Target, DNA topoisomerase IV subunit A from Flavobacterium: MLKYLVTFFLIASSIAFSQDLDCTDFRTGEFRYTDPNLSGIIVIRTEKLQIERYEETGEEVHLYIDWISECEYTLTYKKIINPSTKRLKKNMTGKEMPVKILKIEGNVMTYFTKFEGMELTGDLQKILDN

Starting nanobody, numbered sequentially along the chain: QVQLVESGGGSVQAGGSLRLSCAASGNFRSLDMVGWFRQGPGKEREGVASIFTRGGRSYYTDSVKGRFTISQDNAKNTIYLQMNSLKPEDTAMYFCAGGSFSHWLILAAYFYEYWGRGTQVTVSS

Structure prediction before any mutation:
Amino acid sequence: MLKYLVTFFLIASSIAFSQDLDCTDFRTGEFRYTDPNLSGIIVIRTEKLQIERYEETGEEVHLYIDWISECEYTLTYKKIINPSTKRLKKNMTGKEMPVKILKIEGNVMTYFTKFEGMELTGDLQKILDN
Amino acid sequence: QVQLVESGGGSVQAGGSLRLSCAASGNFRSLDMVGWFRQGPGKEREGVASIFTRGGRSYYTDSVKGRFTISQDNAKNTIYLQMNSLKPEDTAMYFCAGGSFSHWLILAAYFYEYWGRGTQVTVSS
């Protein structure tokens, strides 16, 4: 009886702790989007950059990443490497795209962003064996 | 080169429906994403809906979810925006836009390379 009550409290404590998100493990590393339409992209985070490499073309989008709290950051356009198409470079100036991490489940973070009227929620999975 | 032409705008009573069309001159599937944007009087341009031209995943701003549907017809080289349960707040010039893939087309309208001239939608109360 008492052992099951202690186990239940540990489970409840885990649930309560997940409401105070710890995003430290997601601040750097390698990631993939879980959306099948984005499956060809590897995401590389360093302390100052997020690099999105398109494996099919070799194109890389480089963004400044700036963490404004433990689980909130901004992305700001920096440059494109090996562009696979001609892109307009007008209006690619550095507006900050805010991103908030809503939850973490194992190696997957759920993010929310709103930028210029578009809102989206998605999942980014950390790659553990790289 | 891709040209985008919107049609289907007009005036409608609140609660009504309209369907916007975006016809592409050329293969719209050479674009990775097509989106609808709108600009109301005295407001900044905002995203409404977007769709991947391959795979068909769509995205919506919160204010239109459940009311608007973006879709594509590959045979007609056309993207549609079905607008139901229209509100006066939906009054705006609506623009079709297209871009070659960057993940940031979902997040940043600045990466859209091609723009239509717009079609007016007016919703009266």

All structures and changes in binding reported here were predicted, not measured.

## Candidate 1

Per the model, binding after W104Y in CDR3 moved downward relative to the starting design. The tryptophan had rested against target E52, L63, L75 and M97. The mutant could not be placed reliably, so poorer filling of this mostly hydrophobic patch was only a possible cause. The starting design remained the current lead.

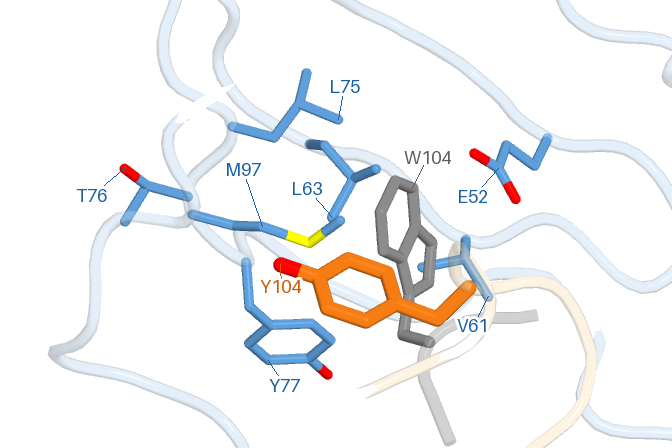
W104Y near target E52, L63, L75 and M97, with the old side chain gray, the new one orange and target residues blue. Only one of the repeated predictions is pictured each time, with dashes for its possible hydrogen bonds; the text follows the consensus of the predictions, so the two can differ.

## Candidate 2

In our computational screen, R57Y+Y59H+F101P was predicted to weaken binding. In CDR2, R57 had formed a salt bridge and Y59 a hydrogen bond with target D35, while F101 in CDR3 lay against target L38, I41 and Y54. No dependable pose emerged, and the mutations were dropped with their separate effects unknown.

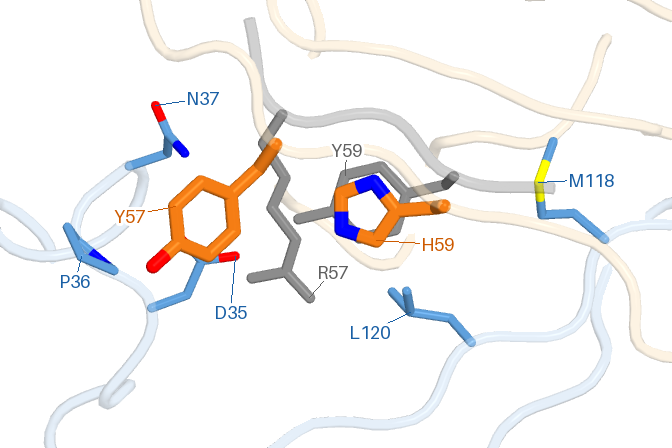
R57Y and Y59H near target D35, P36 and L120.

## Candidate 3

When introduced into CDR3, S100T had essentially no effect on predicted binding. Serine had grazed target R87, and threonine only brushed target T85 and R87, suggesting that the extra methyl group had little to bury against. The current lead kept serine.

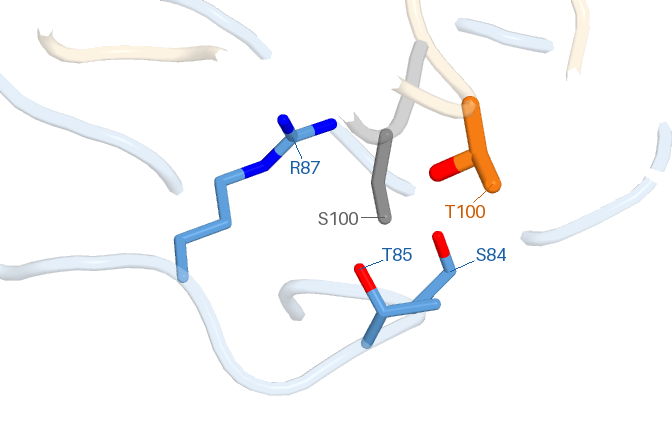
S100T beside target S84, T85 and R87.

## Candidate 4

Modelled binding fell after S102E in CDR3, and the mutation was discarded. Serine had made only glancing contact with target Y54 and V61, and the mutant's placement was uncertain. The contacts gave no explanation, though nearby target E59 might have repelled a new carboxylate.

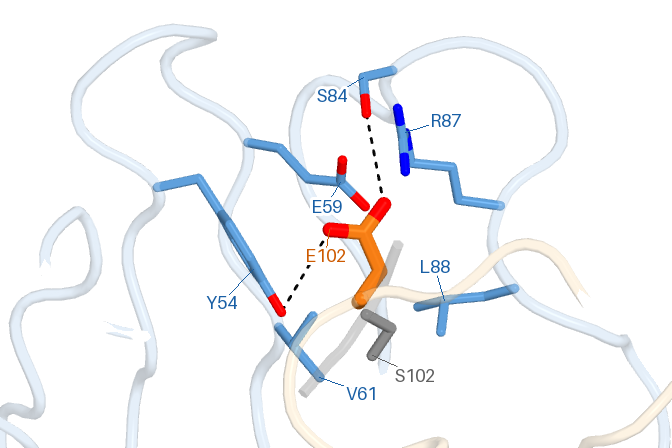
S102E near target Y54, E59 and V61.

## Candidate 5

F101I in CDR3 was predicted to strengthen binding and entered the current lead. Isoleucine kept the contact with target Y54 but gave up target L38 and I41. Binder H103 traded some packing for a hydrogen bond to target E52, and binder E113 gained a salt bridge with target R87. The smaller side chain may have let the loop settle differently.

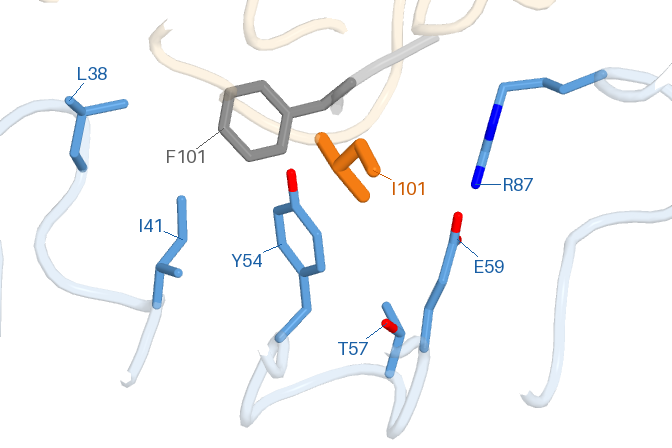
F101I with target L38, I41 and Y54.

## Candidate 6

When introduced together, F52Y+I101A+A108I improved computed binding, and all were carried forward. In CDR2, Y52 still lay against target N37 and L38, and in CDR3, A101 still reached target Y54. Where binder A108 had skimmed target E116, isoleucine met target F115 and M118. Binder Y114 also picked up target K86. The added hydrophobic packing plausibly helped, but no mutation was tested alone.

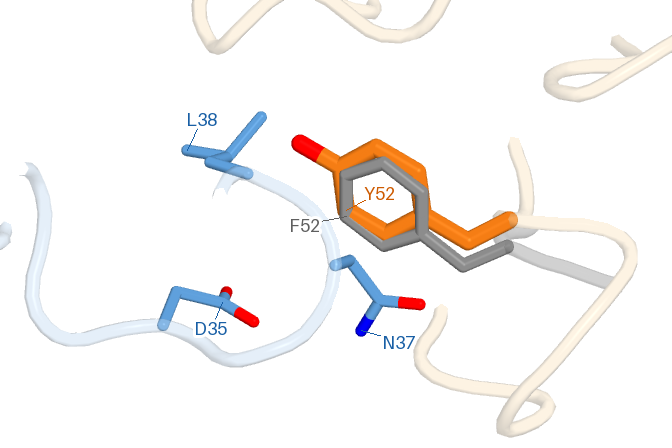
F52Y beside target D35, N37 and L38.

## Candidate 7

Per the model, binding after L105V in CDR3 dropped sharply, so leucine stayed. It had leaned on target M97, which the shorter, β-branched valine might have struggled to reach. There was no trustworthy mutant pose to confirm this.

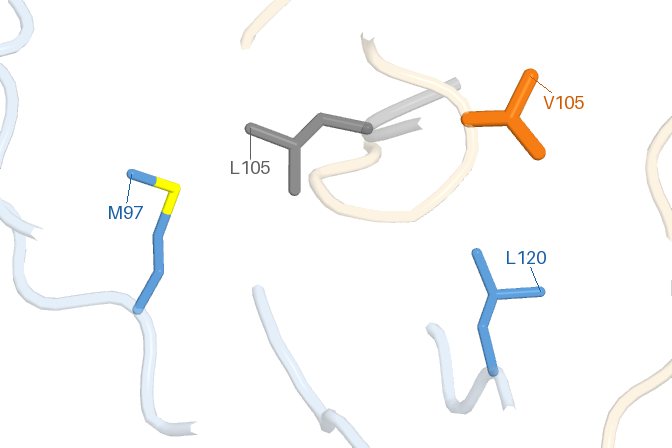
L105V near target M97 and L120.

## Candidate 8

In our screen, D32R+G55H+E113D was predicted to strengthen binding and became the current lead. Neither D32 in CDR1 nor G55 in CDR2 had engaged the target consistently. R32 now just reached target E56, while H55 lay against target P36 and N37, with a backbone hydrogen bond to the latter. In CDR3, D113 kept the salt bridge to target R87, exchanging packing on target K86 and R87 for packing and a hydrogen bond with target T85. The credit could not be divided.

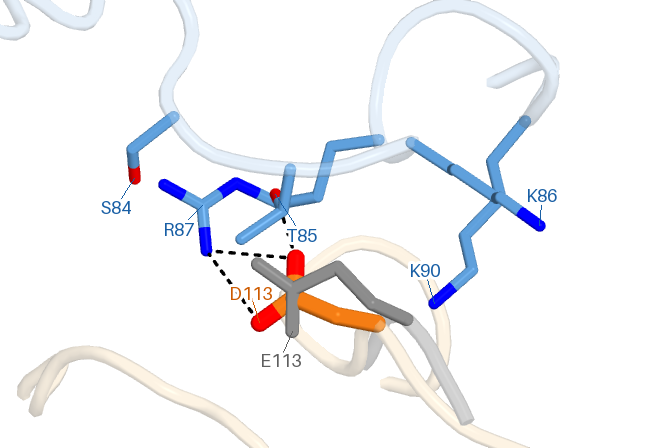
E113D with target T85, K86 and R87.

## Candidate 9

When introduced into CDR3, A101L left predicted binding about the same and was not kept. Leucine retained target Y54 and added target E59, and binder F111 settled against target V61. Extra bulk at position 101 apparently offered little.

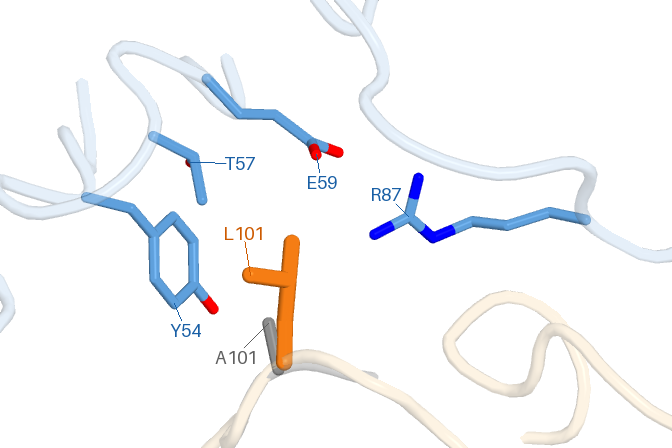
A101L near target Y54, T57 and E59.

## Candidate 10

Modelled binding after F111Q in CDR3 fell far below that of the current lead. Phenylalanine had only brushed target V61 and R87, and glutamine just reached target K90. However, the nanobody shifted, losing the salt bridge from its framework E44 to target K95 and the hydrogen bond from its S102 to the backbone of target N37. The ring, which was retained, may have helped orient the loop.

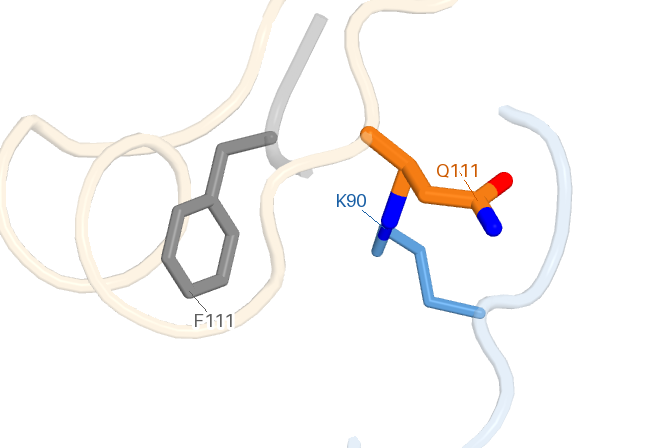
F111Q near target K90, with the old binder laid onto the new pose.

## Candidate 11

H55R+A101F+Y110E was predicted to weaken binding and was set aside. In CDR2, R55 preserved the histidine's contacts, and in CDR3, F101 extended beyond target Y54 to E59, V61 and I80. Binder Y110 had hydrogen-bonded to target Y77 and nestled among target Y77, I80, K90 and M92, whereas glutamate kept only K90 in a shifted pose. Losing that aromatic packing was a plausible cause, though not isolated.

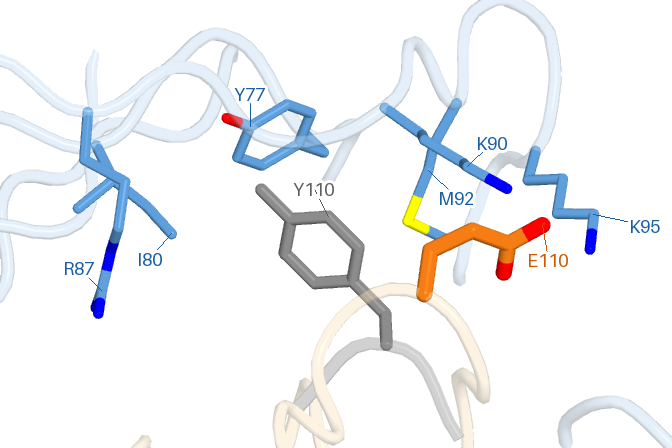
Y110E among target Y77, I80, K90 and M92.

## Candidate 12

When introduced into CDR3, F111L severely impaired predicted binding and was rejected. Leucine met target Y77 and M92, making firmer contact than phenylalanine had. Yet the nanobody moved, and its H55 lost the packing on target P36 and the hydrogen bond to target N37. Local gains seemed to come at the expense of the wider interface.

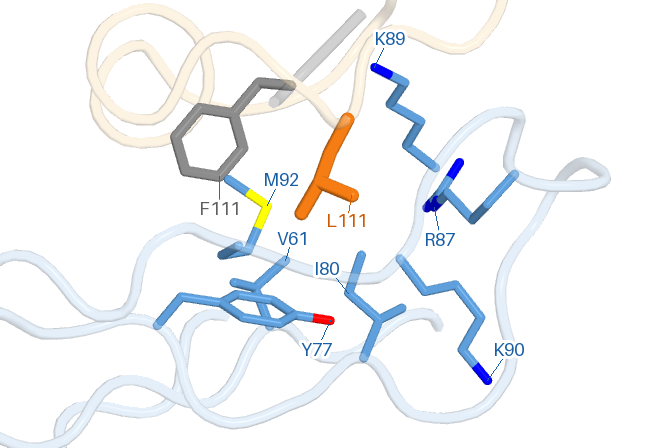
F111L with target V61, Y77, R87 and M92.

## Candidate 13

Per the model, binding after F111I moved steeply downward, and the current lead stood. The mutant had no reliable pose, and phenylalanine's light contacts with target V61 and R87 did not explain so large a loss. Hydrophobicity alone appeared insufficient at this CDR3 position.

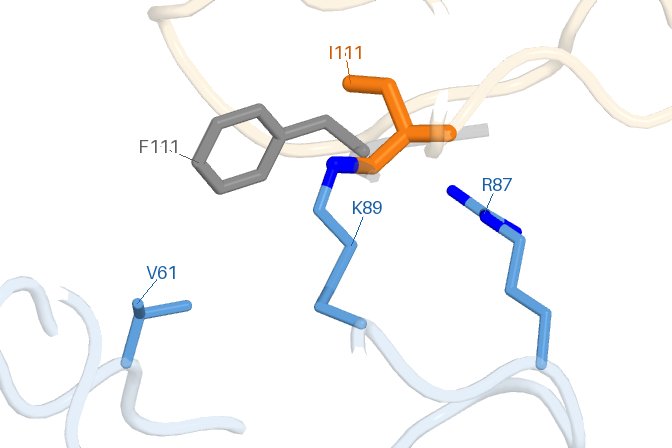
F111I near target V61, R87 and K89.

## Candidate 14

In our screen, Y52G in CDR2 was predicted to weaken binding greatly, so tyrosine stayed. Its ring had covered target N37 and L38. Glycine removed that surface and may also have loosened the loop, although the complex could not be modelled with confidence.

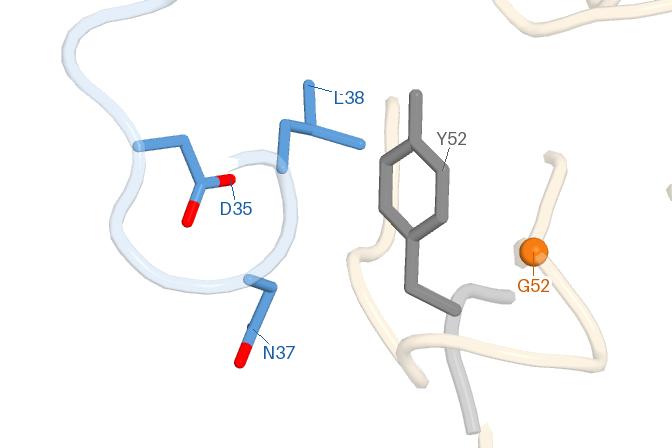
Y52G beside target D35, N37 and L38.

## Candidate 15

When introduced into CDR3, F111T strongly impaired computed binding and was dropped. Threonine lost even the light contacts of phenylalanine. Binder K65 gained a salt bridge with target E119, but hydrogen bonds from binder H55 to target N37 and from binder H103 to target E52 disappeared. This again suggested that the ring supported contacts elsewhere.

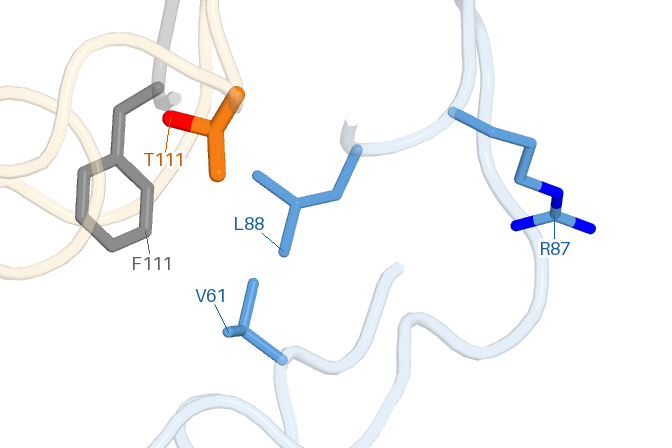
F111T near target V61, R87 and L88.

## Candidate 16

Modelled binding after W104Y in CDR3 moved upward relative to the current lead, and the mutation was adopted. In this background, tryptophan had hydrogen-bonded to target Y33 and E52 and lain against target Y33, L75, Y111 and T113. Tyrosine kept the E52 bond and fitted among target Y33, L38, E52, M97 and L120. Binder H103 gained a hydrogen bond to target Y54 and binder L105 reached target F115, while framework links to target K95 and G117 were lost. The same mutation had been unfavorable in candidate 1, so the intervening changes had probably altered how the loop sat.

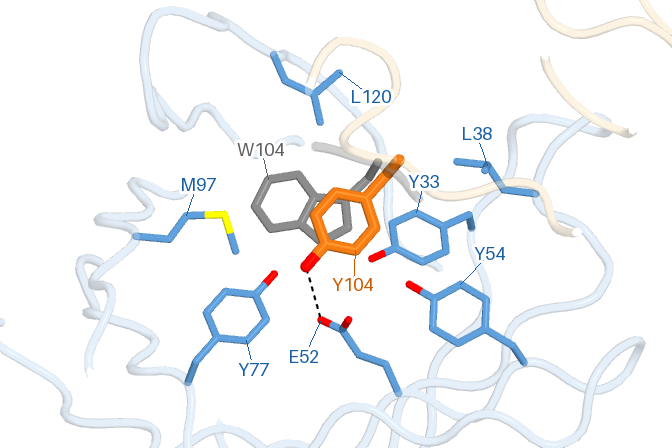
W104Y among target Y33, L38, E52, M97 and L120.

## Candidate 17

R57K+Y110E+F111K was predicted to weaken binding severely and was not kept. In CDR2, K57 preserved the salt bridge with target D35. In CDR3, E110 met target Y77 and K89 but abandoned the tyrosine's contacts with target I80, R87, K90 and M92. Binder K111 left target Y77 and M92 for target Y54, V61 and I80, forming a salt bridge with target E59 as the pose shifted. The new charge pair apparently could not make up for the lost rings.

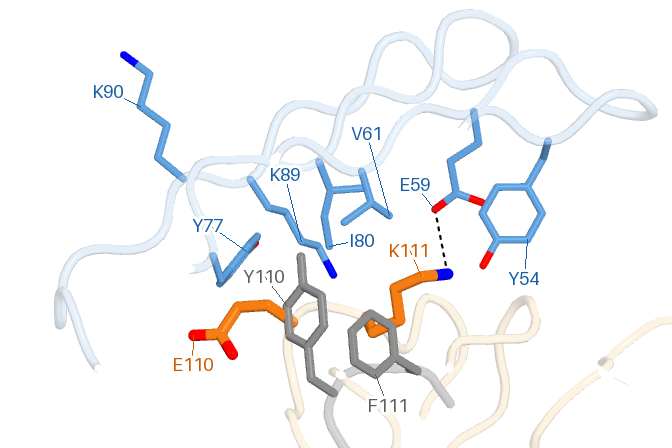
Y110E and F111K with target Y54, E59, Y77, I80 and K89.

## Candidate 18

When introduced into CDR3, S102D+L105V+L107N greatly impaired predicted binding, leaving the current lead in place. Binder S102 had hydrogen-bonded to the backbone of target N37, while the leucines together covered target M97, F115 and M118. No convincing pose was found. L105V alone had been very costly earlier, but its share here was unknown.

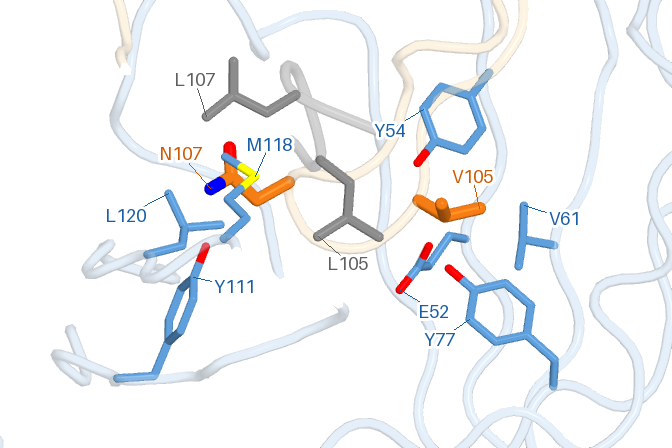
L105V and L107N near target Y77, M118 and L120, with the variant laid onto the earlier design's pose.

## Final design

Candidate 16 was the best overall, with a confidently modelled interface and far better predicted binding than the start. It carried D32R+F52Y+G55H+F101A+W104Y+A108I+E113D.

Final sequence: QVQLVESGGGSVQAGGSLRLSCAASGNFRSLRMVGWFRQGPGKEREGVASIYTRHGRSYYTDSVKGRFTISQDNAKNTIYLQMNSLKPEDTAMYFCAGGSASHYLILIAYFYDYWGRGTQVTVSS

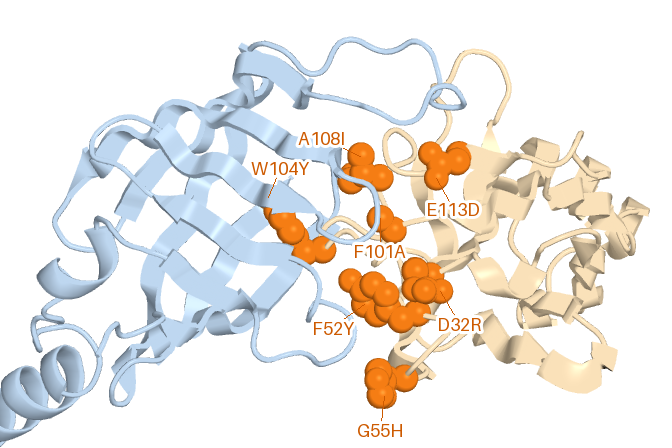
The whole final complex, with the target pale blue, the binder pale orange and side chains that differ from the start as orange spheres.

## What the predictions favored

CDR3 carried most of the interface. The predictions favored an aromatic residue at binder position 104 that could both fill the patch around target M97 and hydrogen-bond to target E52, with tyrosine preferred only in the later background. Hydrophobic binder L105, L107 and I108 suited target M97, F115 and M118, while binder Y110 and F111 covered the surface around target Y77, I80 and M92. Position 101 needed little bulk, as alanine served about as well as leucine.

In CDR2, the favored design placed the rings of Y52 and H55 over target P36 to L38. Binder S102 and H103 supplied hydrogen bonds, and binder R32, R57 and D113 paired with target E56, D35 and R87, respectively, although these charge pairs were never tested individually.

The predictions argued most strongly against replacing binder F111 with an aliphatic or polar residue, removing the ring at 52, or shortening L105 to valine. Acidic residues at 102 or 110 also fared poorly, the latter tested only alongside other mutations.